The target is the ribosomal silencing factor RsfS from Gammaproteobacteria.

Target sequence: MNSKQLLDFAIDKVDDMKARDIVKLDVRETSSITDYLVICSGNSKRHVQSIAEHVAKEARHAGETPLGHEGQDAGEWVLVDLGDVVVHVMQDQTRDFYDLEKLWG

Starting antibody Fv, numbered sequentially along each chain: VH: EVQLVESGGGLVKPGGSLRLSCAASGFTFYTYLMHWVRQTPEKRLEWVATIRYDGKKKYFPDSVKGRFTISRDNAKNSLYLQMNSLRAEDTAVYYCARSYPEFGPGPLEAMGVWGQGTTVTVSS VL: DIVMTQTPLSLSVTPGQPASISCKSSQRFPNSKEYSFLNWYLQKPGQSPQLLIYYNSYRASGVPDRFSGSGSGTDFTLKISRVEAEDVGVYYCMQSYKRPRTFGGGTKVEIK

Predicted structure:
């Protein structure tokens, strides 16, 4: 997939799992690592884990093997690195504290 | 144990070419963003090039764009800098650098591990 | 290009005393809390640069807690709460907000 197709794919997969407050950020001018960030919320630790696991699994099945998958055990903040897209799944308290949208937005 | 070792530096005349190599060991090379950074005789640090894990994204400052090419061979744990049309102002110690691994607020580009450097002198 | 200006150019410090290094950017950086696109490096005599601080406020692995970064917008500071002999060298800030990535001119720290 190209980076825009991968972005749409990642958004679709977090949405499949009922992720809340899905935000996409174009970071191409700042980052040398990725083109887009996807930031979304889960209702609980388990929900965050389920969203991230679904993204990683579906990406692997689509031939977009994740480059990284971190924080899964803790479930407060899970990151799935798809190369051109990095997905951040968080509980609300963690999301509000780090406020990645303010840093990257 | 983590090591980056640069080689290929030397003396070259203006307009000449050199190819620098960086041999990586002690870590999983293909998961890291890699950089070249140079230090001038005046001790200023200048970013020279960045290459993404998969080699599909490459970035350069205007000062070297079109003259320098960056590449990597993930099977050989090696990073390369091809320098063409060299100028006196390209005289520097050239460092190979690896990104810093981090789980956190997003994509990180800080240069966490640096090699020892290789000296390039461009002089008549 | 973003210009990074460091002050002072050099610093002579009595062992055990604090030190503070300023780095100012020609453009404002976004921040989240104390996190921003500013990094600090130390180059000890005869060595390659080493990462001290990333995202303005995170210490790299193995960096003592006497090193801390702060600031936002255009004004950033590296503090050493108690300078030790091994802290001697040249300190550089570096911005990772925009390409090209640019470094400050360096601040030499010496023990008197």
């Amino acid at each position: 997939m190209n980076s825009k197709q991968l972005l749409d794919f990642a958004i679709d997969k977090v949405d499949d799992m009922k992720a809340r407050d899905i935000v996409k950020l174009d970071v191409r001018e700042t980052s040398s690592i990725t083109d887009y960030l996807v930031i979304c919320s889960g209702n609980s630790k388990r929900h965050v884990q389920s969203i991230a696991e679904h993204v990683a699994k579906e990406a692997r099945h689509a031939g977009e093997t994740p480059l990284g998958h971190e924080g899964q055990d803790a479930g407060e903040w899970v990151l799935v690195d798809l190369g051109d897209v990095v997905v951040h799944v968080m509980q609300d308290q963690t999301r509000d504290f780090y406020d990645l949208e303010k840093l990257w937005g | 144990e983590v090591q980056l070792v640069e080689s290929g530096g030397g003396l070259v005349k203006p307009g000449g070419s050199l190819r620098l190599s960086c041999a990586a060991s002690g870590f999983t090379f293909y998961t890291y963003l890699m950089h070249w950074v140079r230090q001038t005789p005046e001790k200023r640090l200048e970013w020279v090039a960045t290459i993404r894990y998969d080699g599909k994204k490459k970035y350069f400052p205007d000062s070297v764009k079109g003259r320098f090419t960056i590449s990597r061979d993930n099977a050989k744990n090696s990073l390369y800098l091809q320098m063409n049309s060299l100028r006196a102002e390209d005289t520097a110690v050239y460092y190979c650098a690896r990104s810093y691994p981090e789980f956190g607020p997003g994509p990180l580009e800080a240069m966490g591990v640096w090699g020892q450097g290789t000296t390039v002198t461009v002089s008549s | 290009d973003i210009v990074m200006t460091q002050t002072p150019l050099s610093l002579s410090v009595t062992p055990g005393q604090p030190a503070s290094i300023s780095c100012k950017s020609s453009q404002r950086f976004p921040n989240s809390k104390e996190y921003s696109f500013l990094n600090w490096y130390l180059q000890k005599p005869g060595q390659s640069p080493q990462l001290l601080i990333y995202y303005n406020s995170y210490r790299a692995s193995g960096v003592p807690d006497r090193f801390s970064g702060s600031g936002s917008g255009t004004d950033f500071t590296l503090k050493i709460s108690r300078v030790e002999a091994e802290d001697v060298g040249v300190y550089y800030c570096m911005q990772s907000y925009k390409r090209p990535r640019t470094f400050g001119g360096g601040t030499k720290v010496e023990i008197k």

All structures and outcomes here are computed predictions, and none has been tested experimentally.

Step 1. Heavy-chain Arg52 touches target Ile33 and forms a salt bridge with Asp84, heavy-chain Tyr59 rests on target Ser32, and heavy-chain Phe103 lies against target Glu70, Gly71, Trp77 and Leu79. What do R52G, Y59W and F103Y do together?

Prediction: They are predicted to diminish binding greatly, leaving no reliable pose. Losing the salt bridge may contribute, but the mutations cannot be judged separately. The starting design remains the parent sequence.

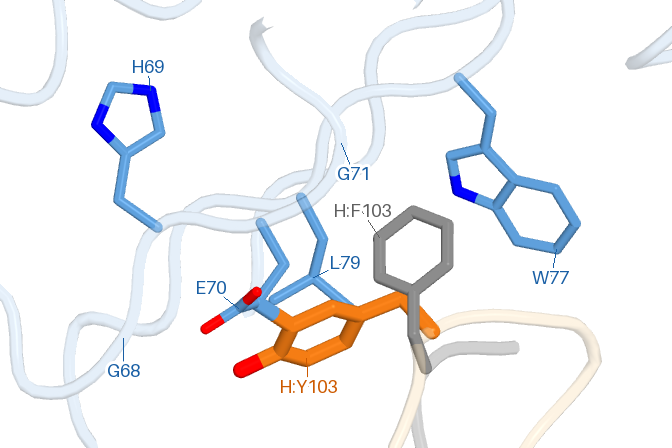
Heavy-chain F103Y near target Glu70, Trp77 and Leu79, with the old side chain gray, the new one orange and target residues blue. The close-ups each come from a single predicted structure, whose polar contacts are dashed; the text counts only contacts that most of the models share.

Step 2. What if heavy-chain F103L alone replaces the ring beside target Trp77 and Leu79?

Prediction: Binding is predicted to stay about the same, and the parent sequence stands. Leucine makes no lasting target contact, which suggests that the ring adds little in this pose.

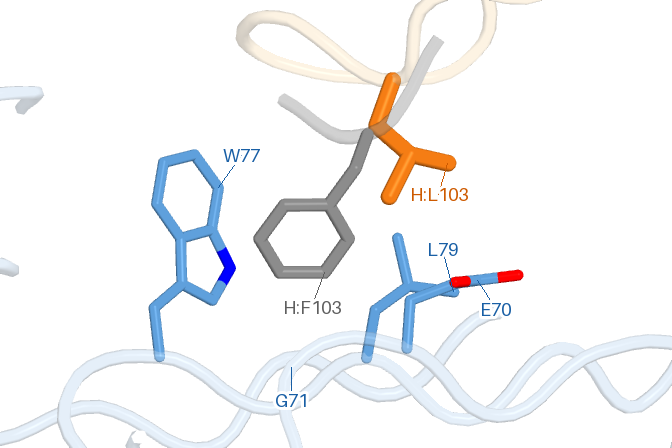
Heavy-chain F103L beside target Glu70, Gly71, Trp77 and Leu79.

Step 3. Heavy-chain Gly104, in CDR-H3, only grazes target Trp77. How does G104I fare?

Prediction: This mutation is predicted to boost binding and joins the parent sequence. Isoleucine packs against target Trp77, probably burying nonpolar surface that glycine leaves exposed. Meanwhile, heavy-chain Phe103 leaves target Glu70, Gly71 and Trp77 and reaches Ile33.

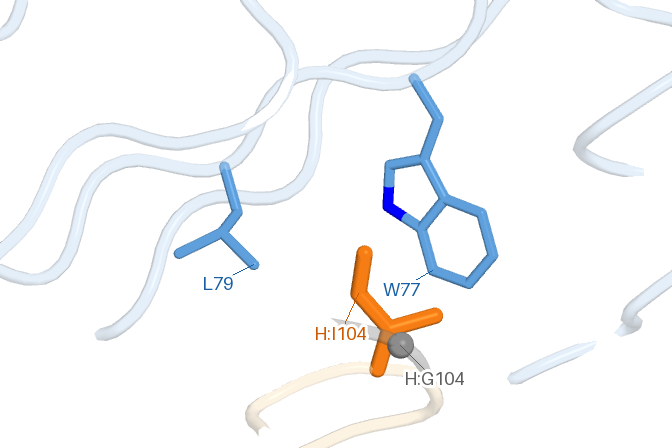
Heavy-chain G104I with target Trp77 and Leu79.

Step 4. Heavy-chain Phe103 now touches target Ile33, Leu79 and Asp81. What does F103L do in this setting?

Prediction: Predicted binding is essentially unchanged, and phenylalanine stays. Leucine retains contact with target Leu79, while light-chain Ser32 picks up target Leu103. A smaller hydrophobic side chain seems adequate here.

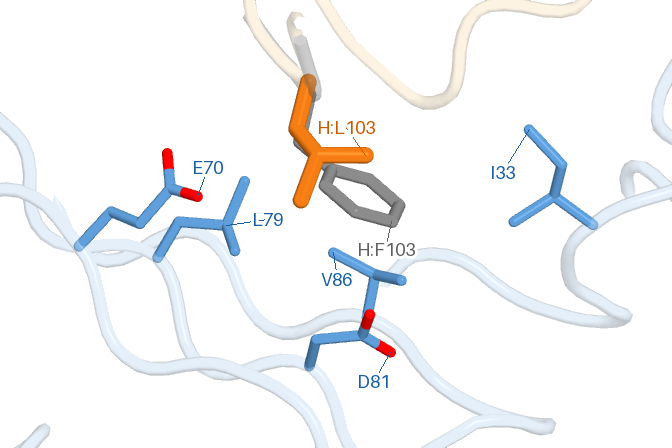
Heavy-chain F103L among target Ile33, Leu79 and Asp81.

Step 5. Heavy-chain Lys57 forms a salt bridge with target Asp35, heavy-chain Ile104 covers target Trp77, and light-chain Asn31 brushes target Lys102 and Leu103. What follows from heavy-chain K57D and I104E with light-chain N31D?

Prediction: The combination is predicted to diminish binding sharply and is dropped. No dependable pose emerges. Plausibly, aspartate repels target Asp35 and glutamate suits the tryptophan surface poorly, though neither effect is isolated.

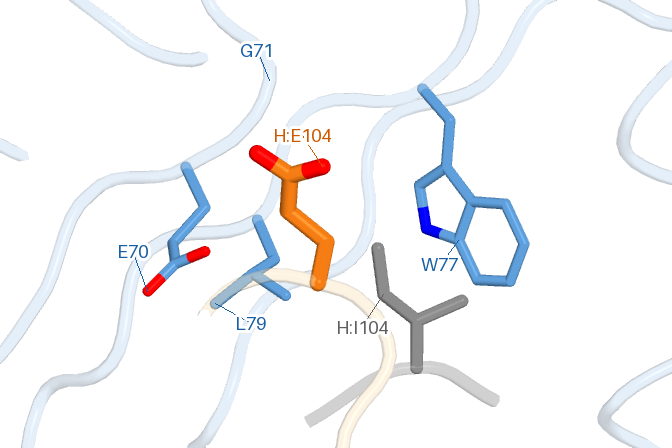
Heavy-chain I104E, laid onto the parent's pose, near target Glu70, Trp77 and Leu79.

Step 6. Light-chain Pro30, in CDR-L1, sits against target Leu103. What is the effect of P30I?

Prediction: On its own, it is predicted to diminish binding severely, so proline stays. The antibody can no longer be placed with confidence. Since isoleucine is also nonpolar, proline's value may lie in restraining the loop's backbone.

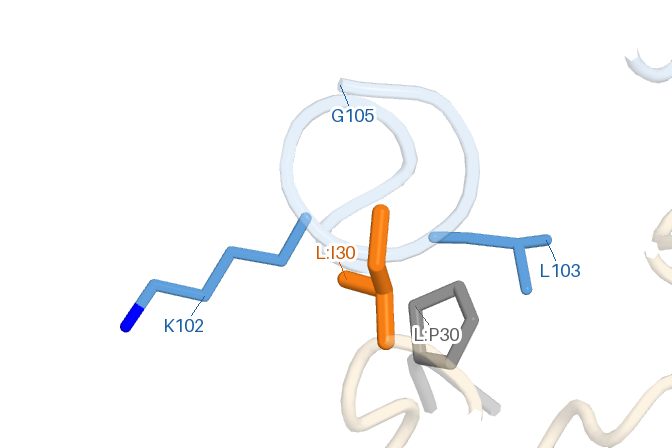
Light-chain P30I near target Lys102, Leu103 and Gly105.

Step 7. Heavy-chain Tyr59 touches target Ser32. Light-chain Ser32 hydrogen-bonds to the target backbone at Tyr98 and Asp99, and light-chain Arg99 does so at Arg28 and Ser31, also bonding to target Ser32. How does heavy-chain Y59N perform with light-chain S32G and R99N?

Prediction: Binding is predicted to diminish greatly, and the parent sequence is kept. The pose is too uncertain to interpret, but lost hydrogen bonds from both light-chain loops are a likely cause.

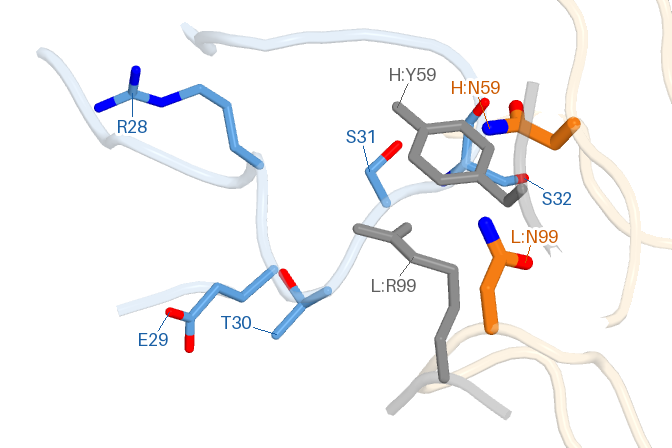
Light-chain R99N and heavy-chain Y59N along target Arg28 through Ser32.

Step 8. Light-chain Phe37 nestles against target Thr30, Leu103 and Trp104. What happens with F37L?

Prediction: The mutation is predicted to diminish binding and is not kept. Leucine only skims target Leu103, and CDR-H3 loses some packing against target Ile33 and Leu37. New heavy-chain contacts with target Gly83 and Asp84 apparently fail to compensate. This site probably needs the ring's reach and breadth.

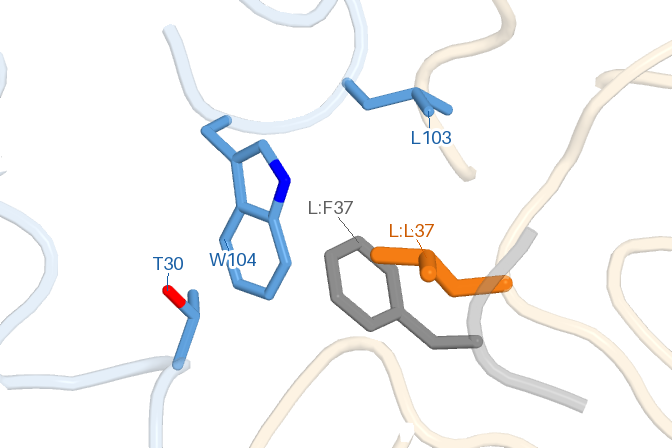
Light-chain F37L with target Thr30, Leu103 and Trp104.

Step 9. Heavy-chain Ile104 rests on target Trp77. How does I104M compare?

Prediction: Modelled binding holds about level, so isoleucine remains. Methionine touches target Glu70, Trp77 and Leu79, while heavy-chain Phe103 trades target Ile33 and Leu79 for Glu70. The gains and losses may cancel.

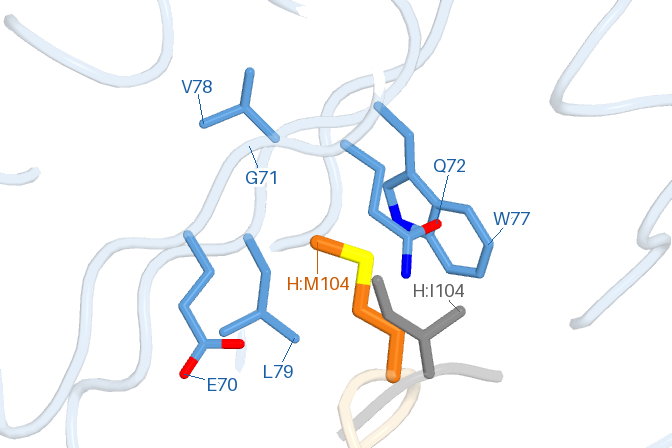
Heavy-chain I104M beside target Glu70, Trp77 and Leu79.

Step 10. Heavy-chain Lys57, in CDR-H2, pairs with target Asp35. What does K57R do?

Prediction: Little change in binding is predicted, and lysine is retained. Arginine preserves the salt bridge, suggesting that either positive side chain serves. Heavy-chain Arg52 also gains a bridge to target Asp35, but heavy-chain Asp54 nears the like-charged target Asp84, and light-chain Lys98 loses its bridge to target Glu29.

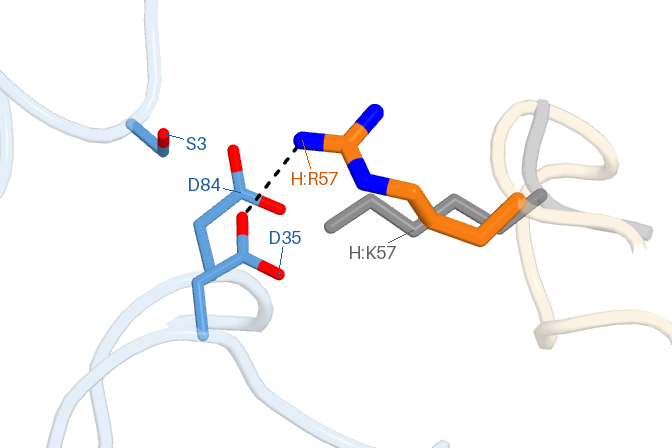
Heavy-chain K57R near target Asp35 and Asp84.

Step 11. Heavy-chain Pro107 contacts target Ile33, Thr34, Leu37 and Trp104. Light-chain Ser32 bonds to the backbone of target Tyr98 and Asp99, and light-chain Arg101 hydrogen-bonds to target Thr30 and Ser32. What comes of heavy-chain P107W with light-chain S32W and R101Y?

Prediction: Together they are predicted to diminish binding steeply, and none is carried forward. No trustworthy pose remains. The large rings may crowd the interface and displace hydrogen bonds, but no single mutation can be blamed.

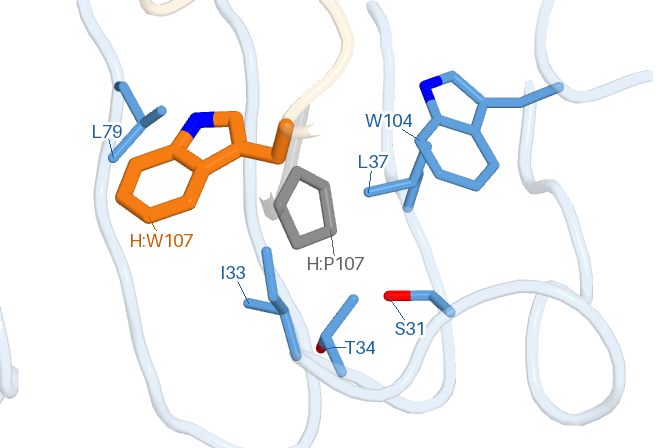
Heavy-chain P107W among target Ile33, Thr34, Leu37 and Trp104.

Step 12. Heavy-chain Phe103 contacts target Ile33, Leu79 and Asp81. Heavy-chain Gly106 grazes target His88 and Trp104, and light-chain Tyr58 just reaches target Tyr98. What results from heavy-chain F103G and G106P with light-chain Y58N?

Prediction: This set is predicted to boost binding and enters the parent sequence. The new proline packs against target Leu37 and Trp104, taking over from heavy-chain Pro107, while the new glycine and asparagine make no persistent contact. Heavy-chain Ile104, Pro105 and Leu108 gain target Leu100, Leu79 and Leu103, respectively. A repacked CDR-H3 could explain the gain, although individual contributions are unresolved.

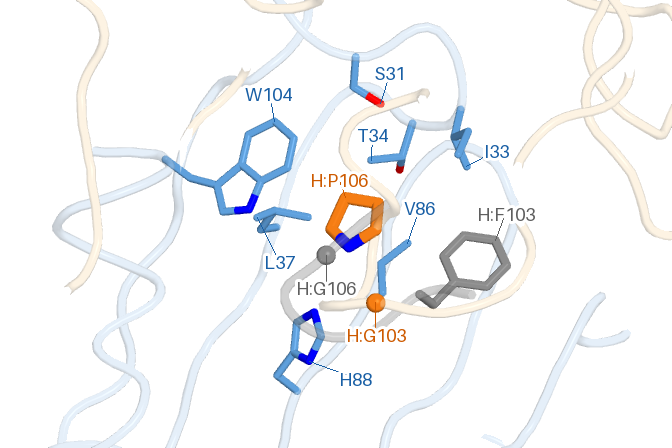
Heavy-chain G106P and F103G near target Ile33, Leu37, His88 and Trp104.

Step 13. Heavy-chain Ser99 and Gly103 lack stable target contacts, while heavy-chain Pro106 lies against target Leu37 and Trp104. What if S99N accompanies the reversions G103F and P106G?

Prediction: The mutations are predicted to boost binding further, and this variant becomes the parent sequence. Heavy-chain Phe103 now meets target Val86 as well as Ile33, Leu79 and Asp81, and heavy-chain Pro105 gains a backbone hydrogen bond to target Trp104. The restored glycine makes only light contact, and the asparagine scarcely reaches target Ile33. The loop may be better seated, but the contacts do not show which mutation is responsible.

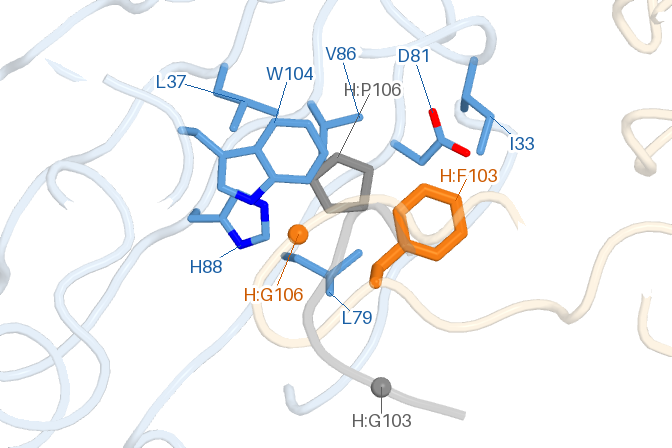
Heavy-chain P106G and G103F with target Ile33, Leu79, Val86 and Trp104.

Step 14. Light-chain Ser32 hydrogen-bonds to the backbone of target Tyr98. How does S32Y fare?

Prediction: It is predicted to diminish binding greatly, so serine stays. Tyrosine bonds to the backbone of target Asp96 and Phe97 and packs against Phe97, Tyr98, Asp99 and Lys102. However, light-chain Pro30 and heavy-chain Pro105 both lose target Leu103. The bulky ring may make its contacts at the expense of the surrounding fit.

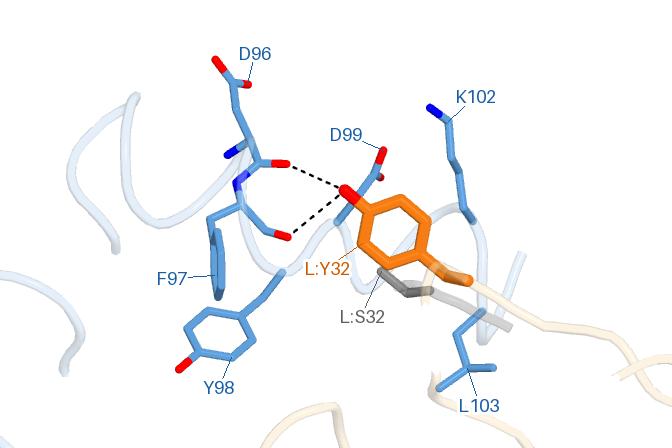
Light-chain S32Y beside target Asp96 through Asp99, Lys102 and Leu103.

The best design of the series comes from step 13: VH: EVQLVESGGGLVKPGGSLRLSCAASGFTFYTYLMHWVRQTPEKRLEWVATIRYDGKKKYFPDSVKGRFTISRDNAKNSLYLQMNSLRAEDTAVYYCARNYPEFIPGPLEAMGVWGQGTTVTVSS VL: DIVMTQTPLSLSVTPGQPASISCKSSQRFPNSKEYSFLNWYLQKPGQSPQLLIYYNSNRASGVPDRFSGSGSGTDFTLKISRVEAEDVGVYYCMQSYKRPRTFGGGTKVEIK

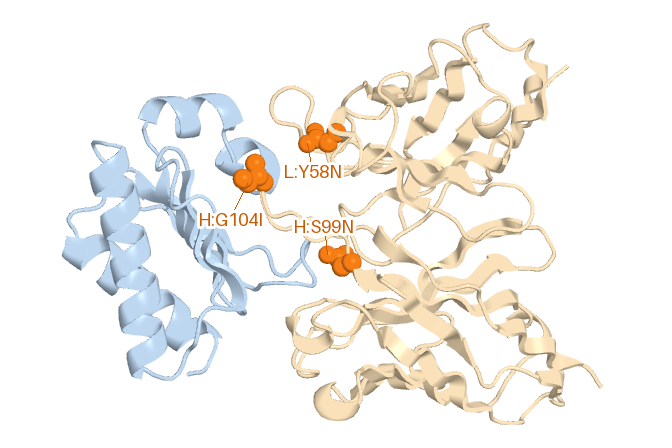
The whole final complex, with the target pale blue, the binder pale orange and side chains that differ from the start as orange spheres.

This design carries heavy-chain S99N and G104I and light-chain Y58N, which together are predicted to boost binding greatly over the start. Only G104I is tested alone, and direct contacts do not explain what the asparagines add.

The predictions favor a hydrophobic CDR-H3 against target Ile33, Trp77, Leu79 and Trp104, with isoleucine or methionine at heavy-chain position 104. Heavy-chain position 103 is more forgiving and accepts leucine. Around target Leu103, they favor light-chain Pro30, the aromatic light-chain Phe37 and a small hydrogen-bonding serine at light-chain position 32.

The favored polar contacts rest on weaker evidence, since they are removed only in combination. Positive side chains at heavy-chain positions 52 and 57 face target Asp84 and Asp35, while light-chain Arg99 and Arg101 hydrogen-bond to the target loop from Arg28 to Ser32. The predictions argue against replacing light-chain Pro30, shrinking light-chain Phe37 or adding bulk at light-chain position 32, and, less certainly, against placing acidic residues opposite target Asp35 and Trp77.